# A minibinder for a Planktothrix KdsC family phosphatase

The target, a KdsC family phosphatase from Planktothrix (possibly one domain of it): MFKPQFWFKKKQRCDFAKVKLLATDVDGVLTDGKIIFSDDGIQYKNFNVKDGLGIKLLLDHNIHVAILTASKSQAIIQRANNLAIKIVLTGLTDKLAALHEVCNNLQISTTEVAYIGDDVNDIAVIKEVGVGCCVLDAHPQVKIAASHITTNPGGAGAVREICDLILASKNMDINS

The starting design, a 69-residue minibinder: GTVEVPEDENAPPDQLIPANPDDEWLIILPGRTIRVVNPPAKAPIRYDGKPAKATKISDDLYRLEVVDQ

Here is the predicted structure of the unmutated complex.
Amino acid sequence: MFKPQFWFKKKQRCDFAKVKLLATDVDGVLTDGKIIFSDDGIQYKNFNVKDGLGIKLLLDHNIHVAILTASKSQAIIQRANNLAIKIVLTGLTDKLAALHEVCNNLQISTTEVAYIGDDVNDIAVIKEVGVGCCVLDAHPQVKIAASHITTNPGGAGAVREICDLILASKNMDINS
Amino acid sequence: GTVEVPEDENAPPDQLIPANPDDEWLIILPGRTIRVVNPPAKAPIRYDGKPAKATKISDDLYRLEVVDQ
């Protein structure tokens, strides 16, 4: 007999006001997790423009943004350039080590980081950072680990939601 | 599957379910998260009409399992 896996978890309080860095996964977070391959082997990714504006608003308010991804897709580099994201770590096998490297370079604590992920390879980072987030459609084990679960799924404004929470917690204007 | 959370939000909390009415709790399922305000104390959470047993993992986390009746 199949027993559904489900959990009853106390909603954790999150301190978005201390956040100096938003670090984000790409696939399933900035995208809906679908990958389109061309006959030429080119990968396309479907980014959401609402996330882009949220990221630009963070950068405009001197809040760092970093991409931490296992993917090597060039589409990620192009999107990061388009948004002026300077911290882009691709092809990662160890996201937690990458997080520590970014934090050391920025001279910030992991308690000053918000991270948003969707799958089990994000759990170590989610548990380490001050505000561990996941998308609505994240793996259940990621939702258990996260302090905040977005109301939007990946690729549908989940990252924008976190951007807005960070800005609001700091009393920053979200109207450009 | 249908998840049923008892609707009597004014019922006093069961001592097996958190007693603090200011806390919000979440039911986490694959592809779904249900927000529970003022979790009921008197009746179990149900999945497809069957009661779920709550096994405490920590003060902030319970595993829910449908039991054979």

The site centers on a target strand, Phe6, Trp7, Phe8, Lys9 and Lys10, followed by Lys11. Helix residues Lys143 and Ile144 and loop residues Leu136 and Ile149 lie nearby. The binder's strands 1 and 5 flank the target strand and form backbone hydrogen bonds with it.

All structures and binding outcomes here are computed, not measured. Each trial changes the binder's parent sequence, meaning the best design so far, and is compared with it.

## The lysine stretch and the Phe6 face

Trial 1. Should we expect Asp23→Asn/Tyr47→Arg to leave binding intact, or change it?

Result: Change it, much for the worse, by prediction. In the parent sequence, binder Asp23 forms a salt bridge with target Lys10, and Tyr47 lies against target Pro4 and Phe6. The variant has no reliable pose. Removing a negative charge and adding a positive one may suit this lysine-rich site poorly.

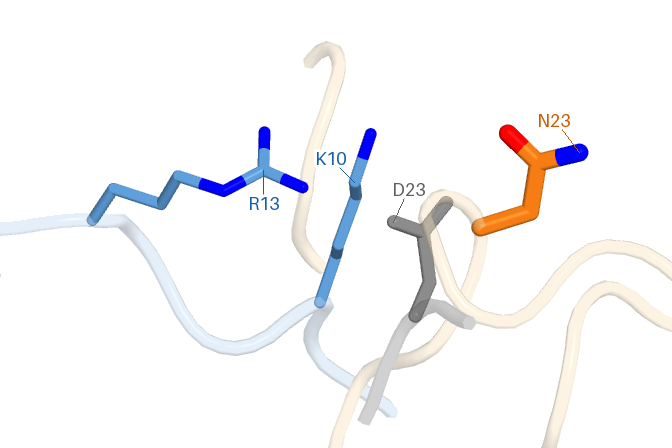
Asp23→Asn near target Lys10 and Arg13, overlaid on the parent's pose, with the old side chain gray, the new one orange and target residues blue. Throughout, dashed lines are the polar contacts of just the one model drawn; the text counts only contacts that most of the models share.

Trial 2. Would Leu26→Asp/Arg32→Asp help or hurt the interaction?

Result: Hurt, and badly, in the model. Binder Leu26 makes a backbone hydrogen bond with target Lys9 and rests on Lys11, while Arg32 only grazes target Lys143. The variant cannot be placed with confidence, despite adding acids near lysines. Aspartate's poor fit to strands may contribute at either position.

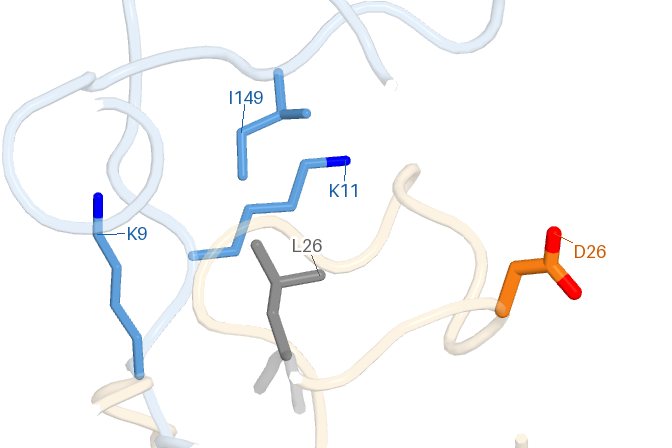
Leu26→Asp overlaid on the parent's pose, with target Lys9, Lys11 and Ile149.

Trial 3. If the Tyr47→Ala/Val66→Ser variant were built, would it beat the parent sequence?

Result: Probably not; it is predicted to fall far short. Binder Tyr47 covers target Pro4 and Phe6, and Val66 brushes target Lys3 and Phe6. Both replacements strip nonpolar surface from around Phe6, which may be why no dependable pose emerges.

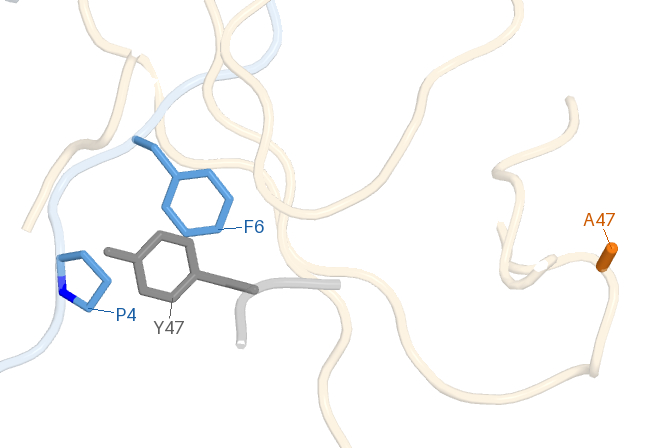
Tyr47→Ala overlaid on the parent's pose, with target Pro4 and Phe6.

## The Lys143 patch and both sides of the target strand

Trial 4. Should we expect Thr33→Val/Asp68→Glu to alter binding?

Result: No, predicted binding stays about the same. Binder position 33 trades a hydrogen bond to target Lys143 for nonpolar contact with Leu136 and Ile149. Binder Glu68 forms a salt bridge with target Lys3, where aspartate had no steady partner, while Ile28 loses target Pro140. Gains and losses may cancel, and neither change is kept.

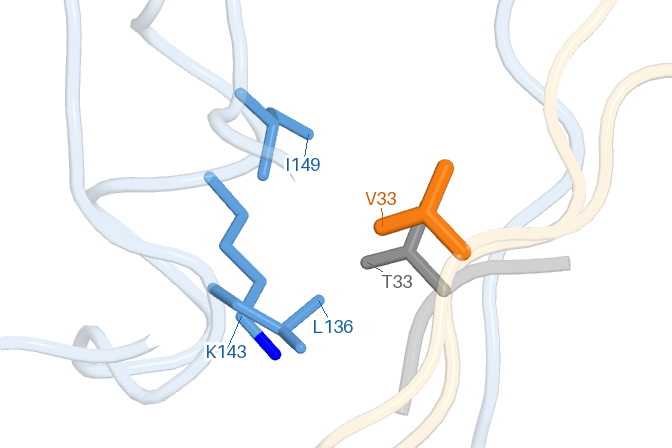
Thr33→Val with target Leu136, Lys143 and Ile149.

Trial 5. Would Pro30→Met help or hurt?

Result: Hurt, with a large predicted loss. Binder Pro30, just past strand 1, only skims target Gln5 and Pro140, yet the methionine variant has no trustworthy pose. Such light contacts do not explain the loss. Proline's rigid ring may be holding the loop in shape.

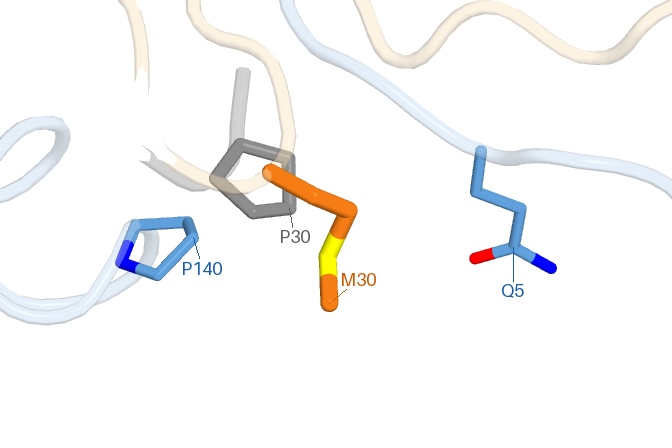
Pro30→Met with target Gln5 and Pro140.

Trial 6. Would an Ala52→Arg/Leu64→Phe variant outdo the parent sequence?

Result: Probably not; the model puts it far behind. Binder Ala52 touches target Phe6. Binder Leu64 sits against target Phe6 and Phe8 and makes a backbone hydrogen bond with Phe6. The variant's placement is uncertain, perhaps because two larger side chains crowd the space around these rings.

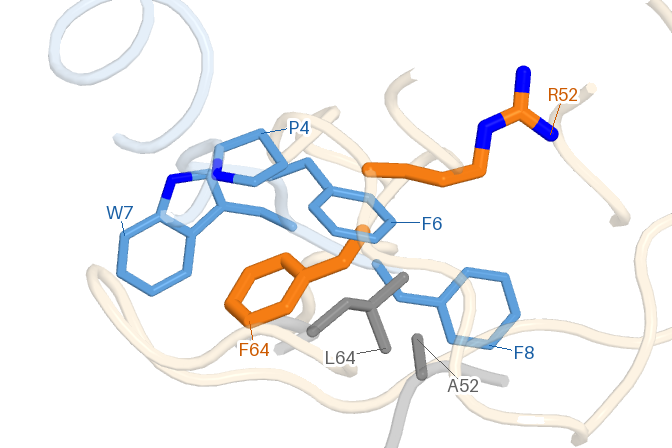
Leu64→Phe and Ala52→Arg overlaid on the parent's pose, with target Pro4, Phe6, Trp7 and Phe8.

Trial 7. Should we expect Ala19→Leu/Leu26→Glu to leave binding intact, or change it?

Result: Change it, for the better, by prediction. Binder Leu19 reaches target Phe8, where alanine made no steady contact. Binder Glu26 keeps the backbone bond to target Lys9 and the contact with Lys11. Elsewhere, binder Glu24 loses its salt bridge to target Lys11, Ile28 loses target Pro140, and Pro39 loses target Phe8. Leucine's cover on the ring or glutamate's charge near the lysines could account for the gain. Both join the parent sequence.

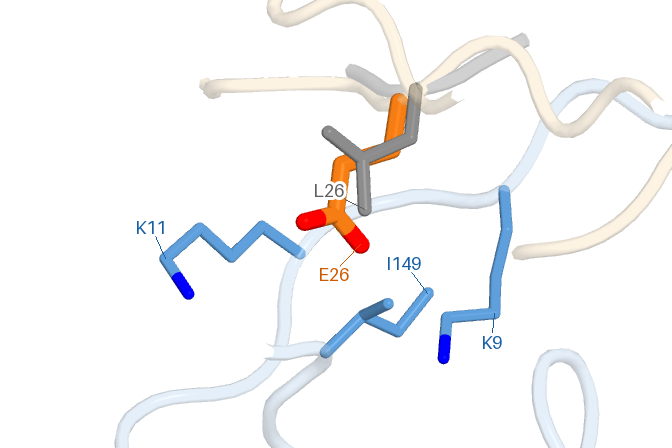
Leu26→Glu with target Lys9, Lys11 and Ile149.

Trial 8. Would Thr33→Val on its own help or hurt?

Result: Help, the model says. In the current parent sequence, binder Thr33 only brushes target Leu136, Lys143 and Ile149. Valine replaces its hydroxyl with a methyl and settles against Leu136 and Ile149. Unlike in trial 4, there is no hydrogen bond to give up, which may explain the difference, though that trial also changed position 68. Val33 is carried forward.

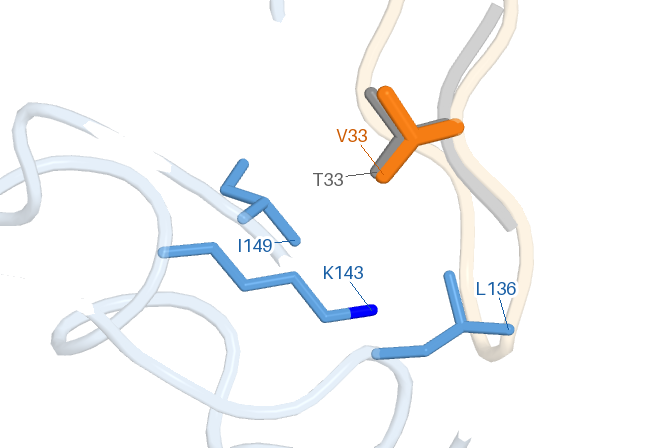
Thr33→Val with target Leu136, Lys143 and Ile149.

## Strand 5 and its partners

Trial 9. If the Leu61→Tyr variant were built, would it beat the parent sequence?

Result: Probably not; predicted binding is far weaker. Tyrosine meets the same target residues as leucine, Trp7, Lys9 and Ile144, and binder Tyr47 gains contact with target Pro4. The contacts alone do not explain the drop. A rigid, polar-tipped ring may fit this niche less well.

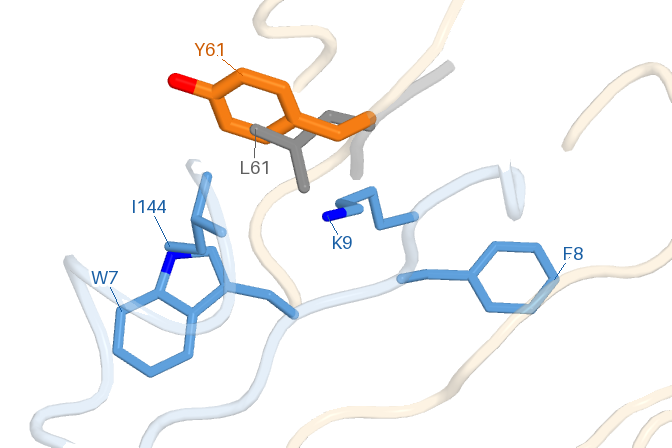
Leu61→Tyr with target Trp7, Phe8, Lys9 and Ile144.

Trial 10. Should we expect Gly31→Arg/Tyr62→Met to alter binding?

Result: Yes, it is predicted to be much worse. Binder Met62 keeps the backbone bond to target Phe8 and adds side-chain contact with it. Binder Gly31 grazes target Leu136 and Lys143, whereas arginine grazes only Lys143. Positive charge beside that lysine could be costly, as could losing the tyrosine ring; the trial cannot separate them.

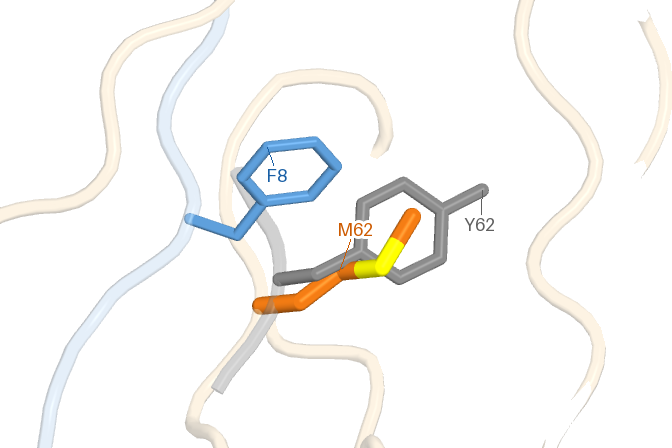
Tyr62→Met with target Phe8.

Trial 11. Would Leu64→Tyr help or hurt?

Result: Hurt, severely, according to the prediction. Tyrosine retains the backbone bond to target Phe6 and contact with Phe6 and Phe8. Binder Val3 and Ile45 also gain Phe6, and Tyr47 gains target Pro4. The added contacts do not account for the loss. As with phenylalanine in trial 6, a ring may be too bulky here.

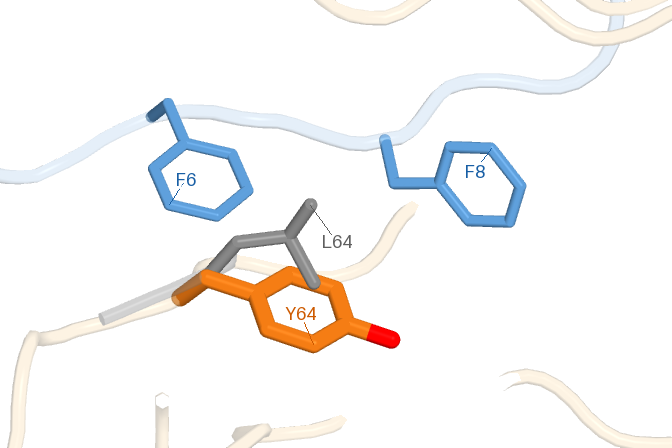
Leu64→Tyr with target Phe6 and Phe8.

## Strand 1 and the surrounding loops

Trial 12. Would an Asp23→Trp/Glu26→Tyr variant outdo the parent sequence?

Result: Probably not; it trails far behind in the model. Binder Asp23 pairs with target Lys10, and Glu26 lies along target Lys9 and Lys11. With aromatics in place of both acids, no convincing pose appears. Lost charge complementarity is a plausible cause.

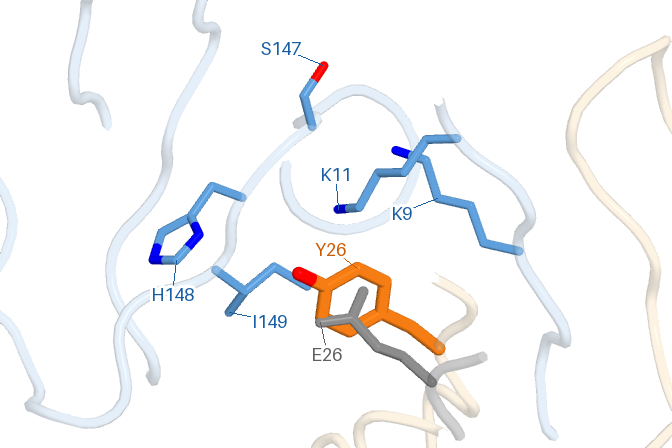
Glu26→Tyr with target Lys9, Lys11, Ser147, His148 and Ile149.

Trial 13. Should we expect Ile28→Val/Leu61→Ile to leave binding intact, or change it?

Result: Change it, with a steep predicted decline. Binder Ile28 makes a backbone bond with target Trp7 and touches Lys9, Lys143 and Ile149. Binder Leu61 meets target Trp7, Lys9 and Ile144. One change removes a carbon and the other moves a branch, yet no reliable pose remains, suggesting that exact shape matters here.

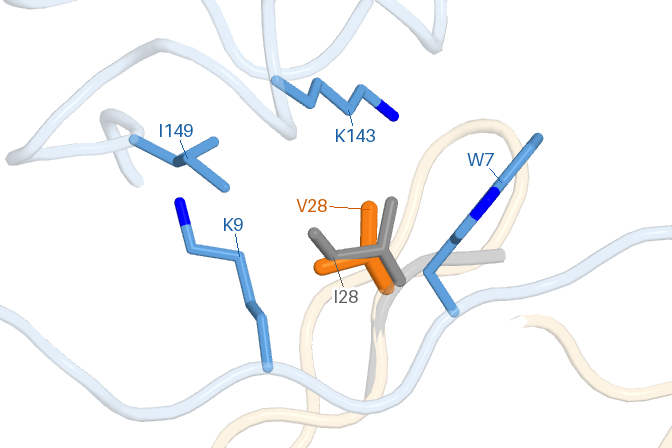
Ile28→Val with target Trp7, Lys9, Lys143 and Ile149.

Trial 14. Would Ile17→Met/Ile28→Leu help or hurt?

Result: Hurt, by a wide computed margin. Binder position 17 still touches target Phe8. Leu28 keeps the backbone bond and target Lys9 and Lys143, but exchanges Ile149 for contact with Trp7 and Ile144. Binder Val66 gains target Phe6. The contacts give no clear cause, though leucine is less inclined than isoleucine to form strands.

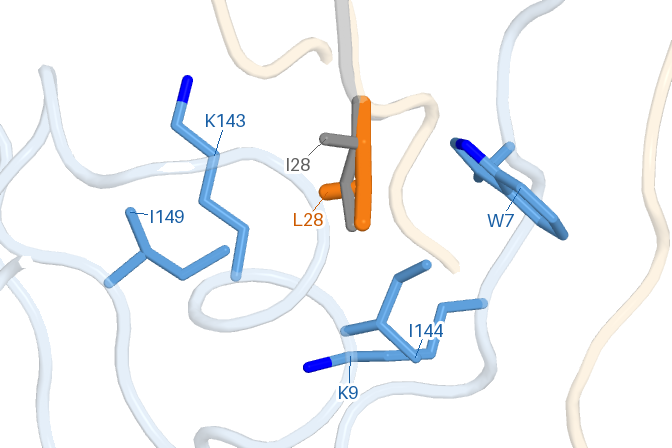
Ile28→Leu with target Trp7, Lys9, Lys143, Ile144 and Ile149.

Trial 15. If the Asp23→Gln/Ile28→Leu variant were built, would it beat the parent sequence?

Result: Probably not; it is expected to bind far less well. Glutamine lacks the charge that binder Asp23 offers target Lys10, and leucine reshapes the side chain facing target Lys9, Lys143 and Ile149. The pose is unresolved. Both positions have featured in earlier losses, so either could be responsible.

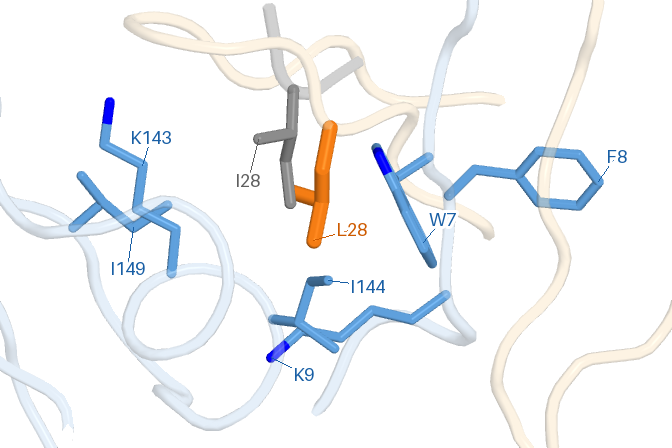
Ile28→Leu with target Trp7, Phe8, Lys9, Lys143, Ile144 and Ile149.

Trial 16. Should we expect Arg32→Met/Leu64→Ser to alter binding?

Result: Yes, the model has it much weaker. Binder Arg32 makes only glancing contact with target Leu136 and Lys143, while Leu64 lies against target Phe6 and Phe8. The variant finds no dependable pose. Serine may leave a gap where rings seemed too large, although the change at 32 could also contribute.

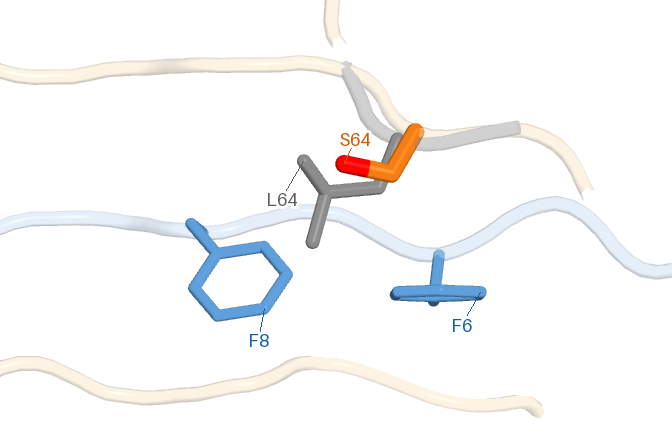
Leu64→Ser with target Phe6 and Phe8.

Trial 17. Would Glu26→Leu/Leu29→Phe help or hurt?

Result: Hurt, and the predicted loss is large. Binder Leu26 keeps glutamate's contacts with target Lys9 and Lys11, without the charge. Phe29 stays on target Phe6 and adds a backbone hydrogen bond to Lys143, but binder Ile27 loses target Phe6 and Val36 loses target Phe8. The new ring may displace its neighbors, and the lost charge may also matter.

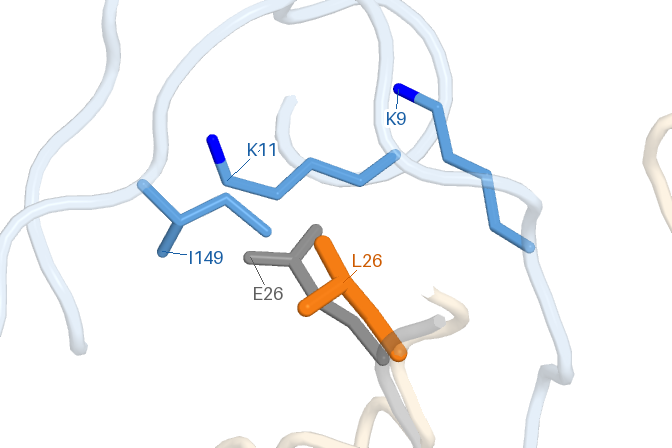
Glu26→Leu with target Lys9, Lys11 and Ile149.

Trial 18. Would a Gly31→Asp/Asp68→Gln variant outdo the parent sequence?

Result: Most likely, yes; predicted binding improves. Binder Asp31 only skims target Leu136, where glycine also brushed Lys143. Gln68 lightly touches target Lys3, where aspartate had no steady contact. Binder Pro30 gains a backbone hydrogen bond to target Lys143, so the loop may sit more favorably, though neither change is tested alone. Both are kept.

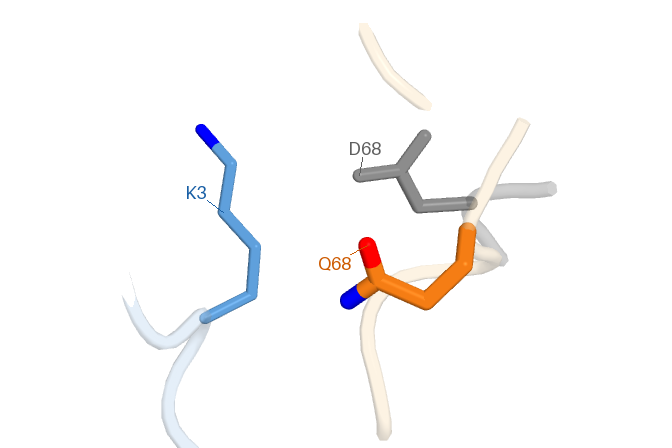
Asp68→Gln with target Lys3.

## The whole interface

The best design carries Ala19→Leu/Leu26→Glu/Gly31→Asp/Thr33→Val/Asp68→Gln. It has a confidently modeled interface and is predicted to bind far better than the starting design.

Its sequence: GTVEVPEDENAPPDQLIPLNPDDEWEIILPDRVIRVVNPPAKAPIRYDGKPAKATKISDDLYRLEVVQQ

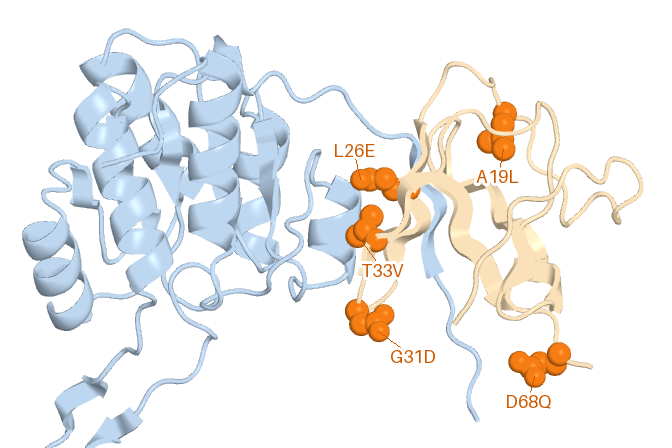
The final complex, with the target pale blue, the binder pale orange and side chains that differ from the start as orange spheres.

The predictions favor a binder that holds the target strand from both edges, with backbone bonds from binder positions 24, 26 and 28 on one side and 60, 62 and 64 on the other. Target Phe6 and Phe8 take close nonpolar cover from binder Ile17, Leu19, Trp25, Ile27, Leu29, Val36, Ile45, Tyr47, Tyr62 and Leu64. Toward target Trp7 and the helix, the favored side chains are aliphatic: Ile28, Leu61 and, against target Ile149, Val33.

Near the target's lysines, the predictions favor binder Asp23 and Asp60, which form salt bridges with Lys10, and Glu24 and Glu26 alongside Lys11. Binder Pro30 appears to shape a loop whose backbone meets target Lys143.

They disfavor tyrosine at binder position 61 or 64 and methionine at 30, each tested alone. Paired changes also caution against removing the acid at 23, reshaping Ile28, replacing Tyr47 or introducing arginine near the site. Throughout, a well-matched shape appears to matter more than extra contacts.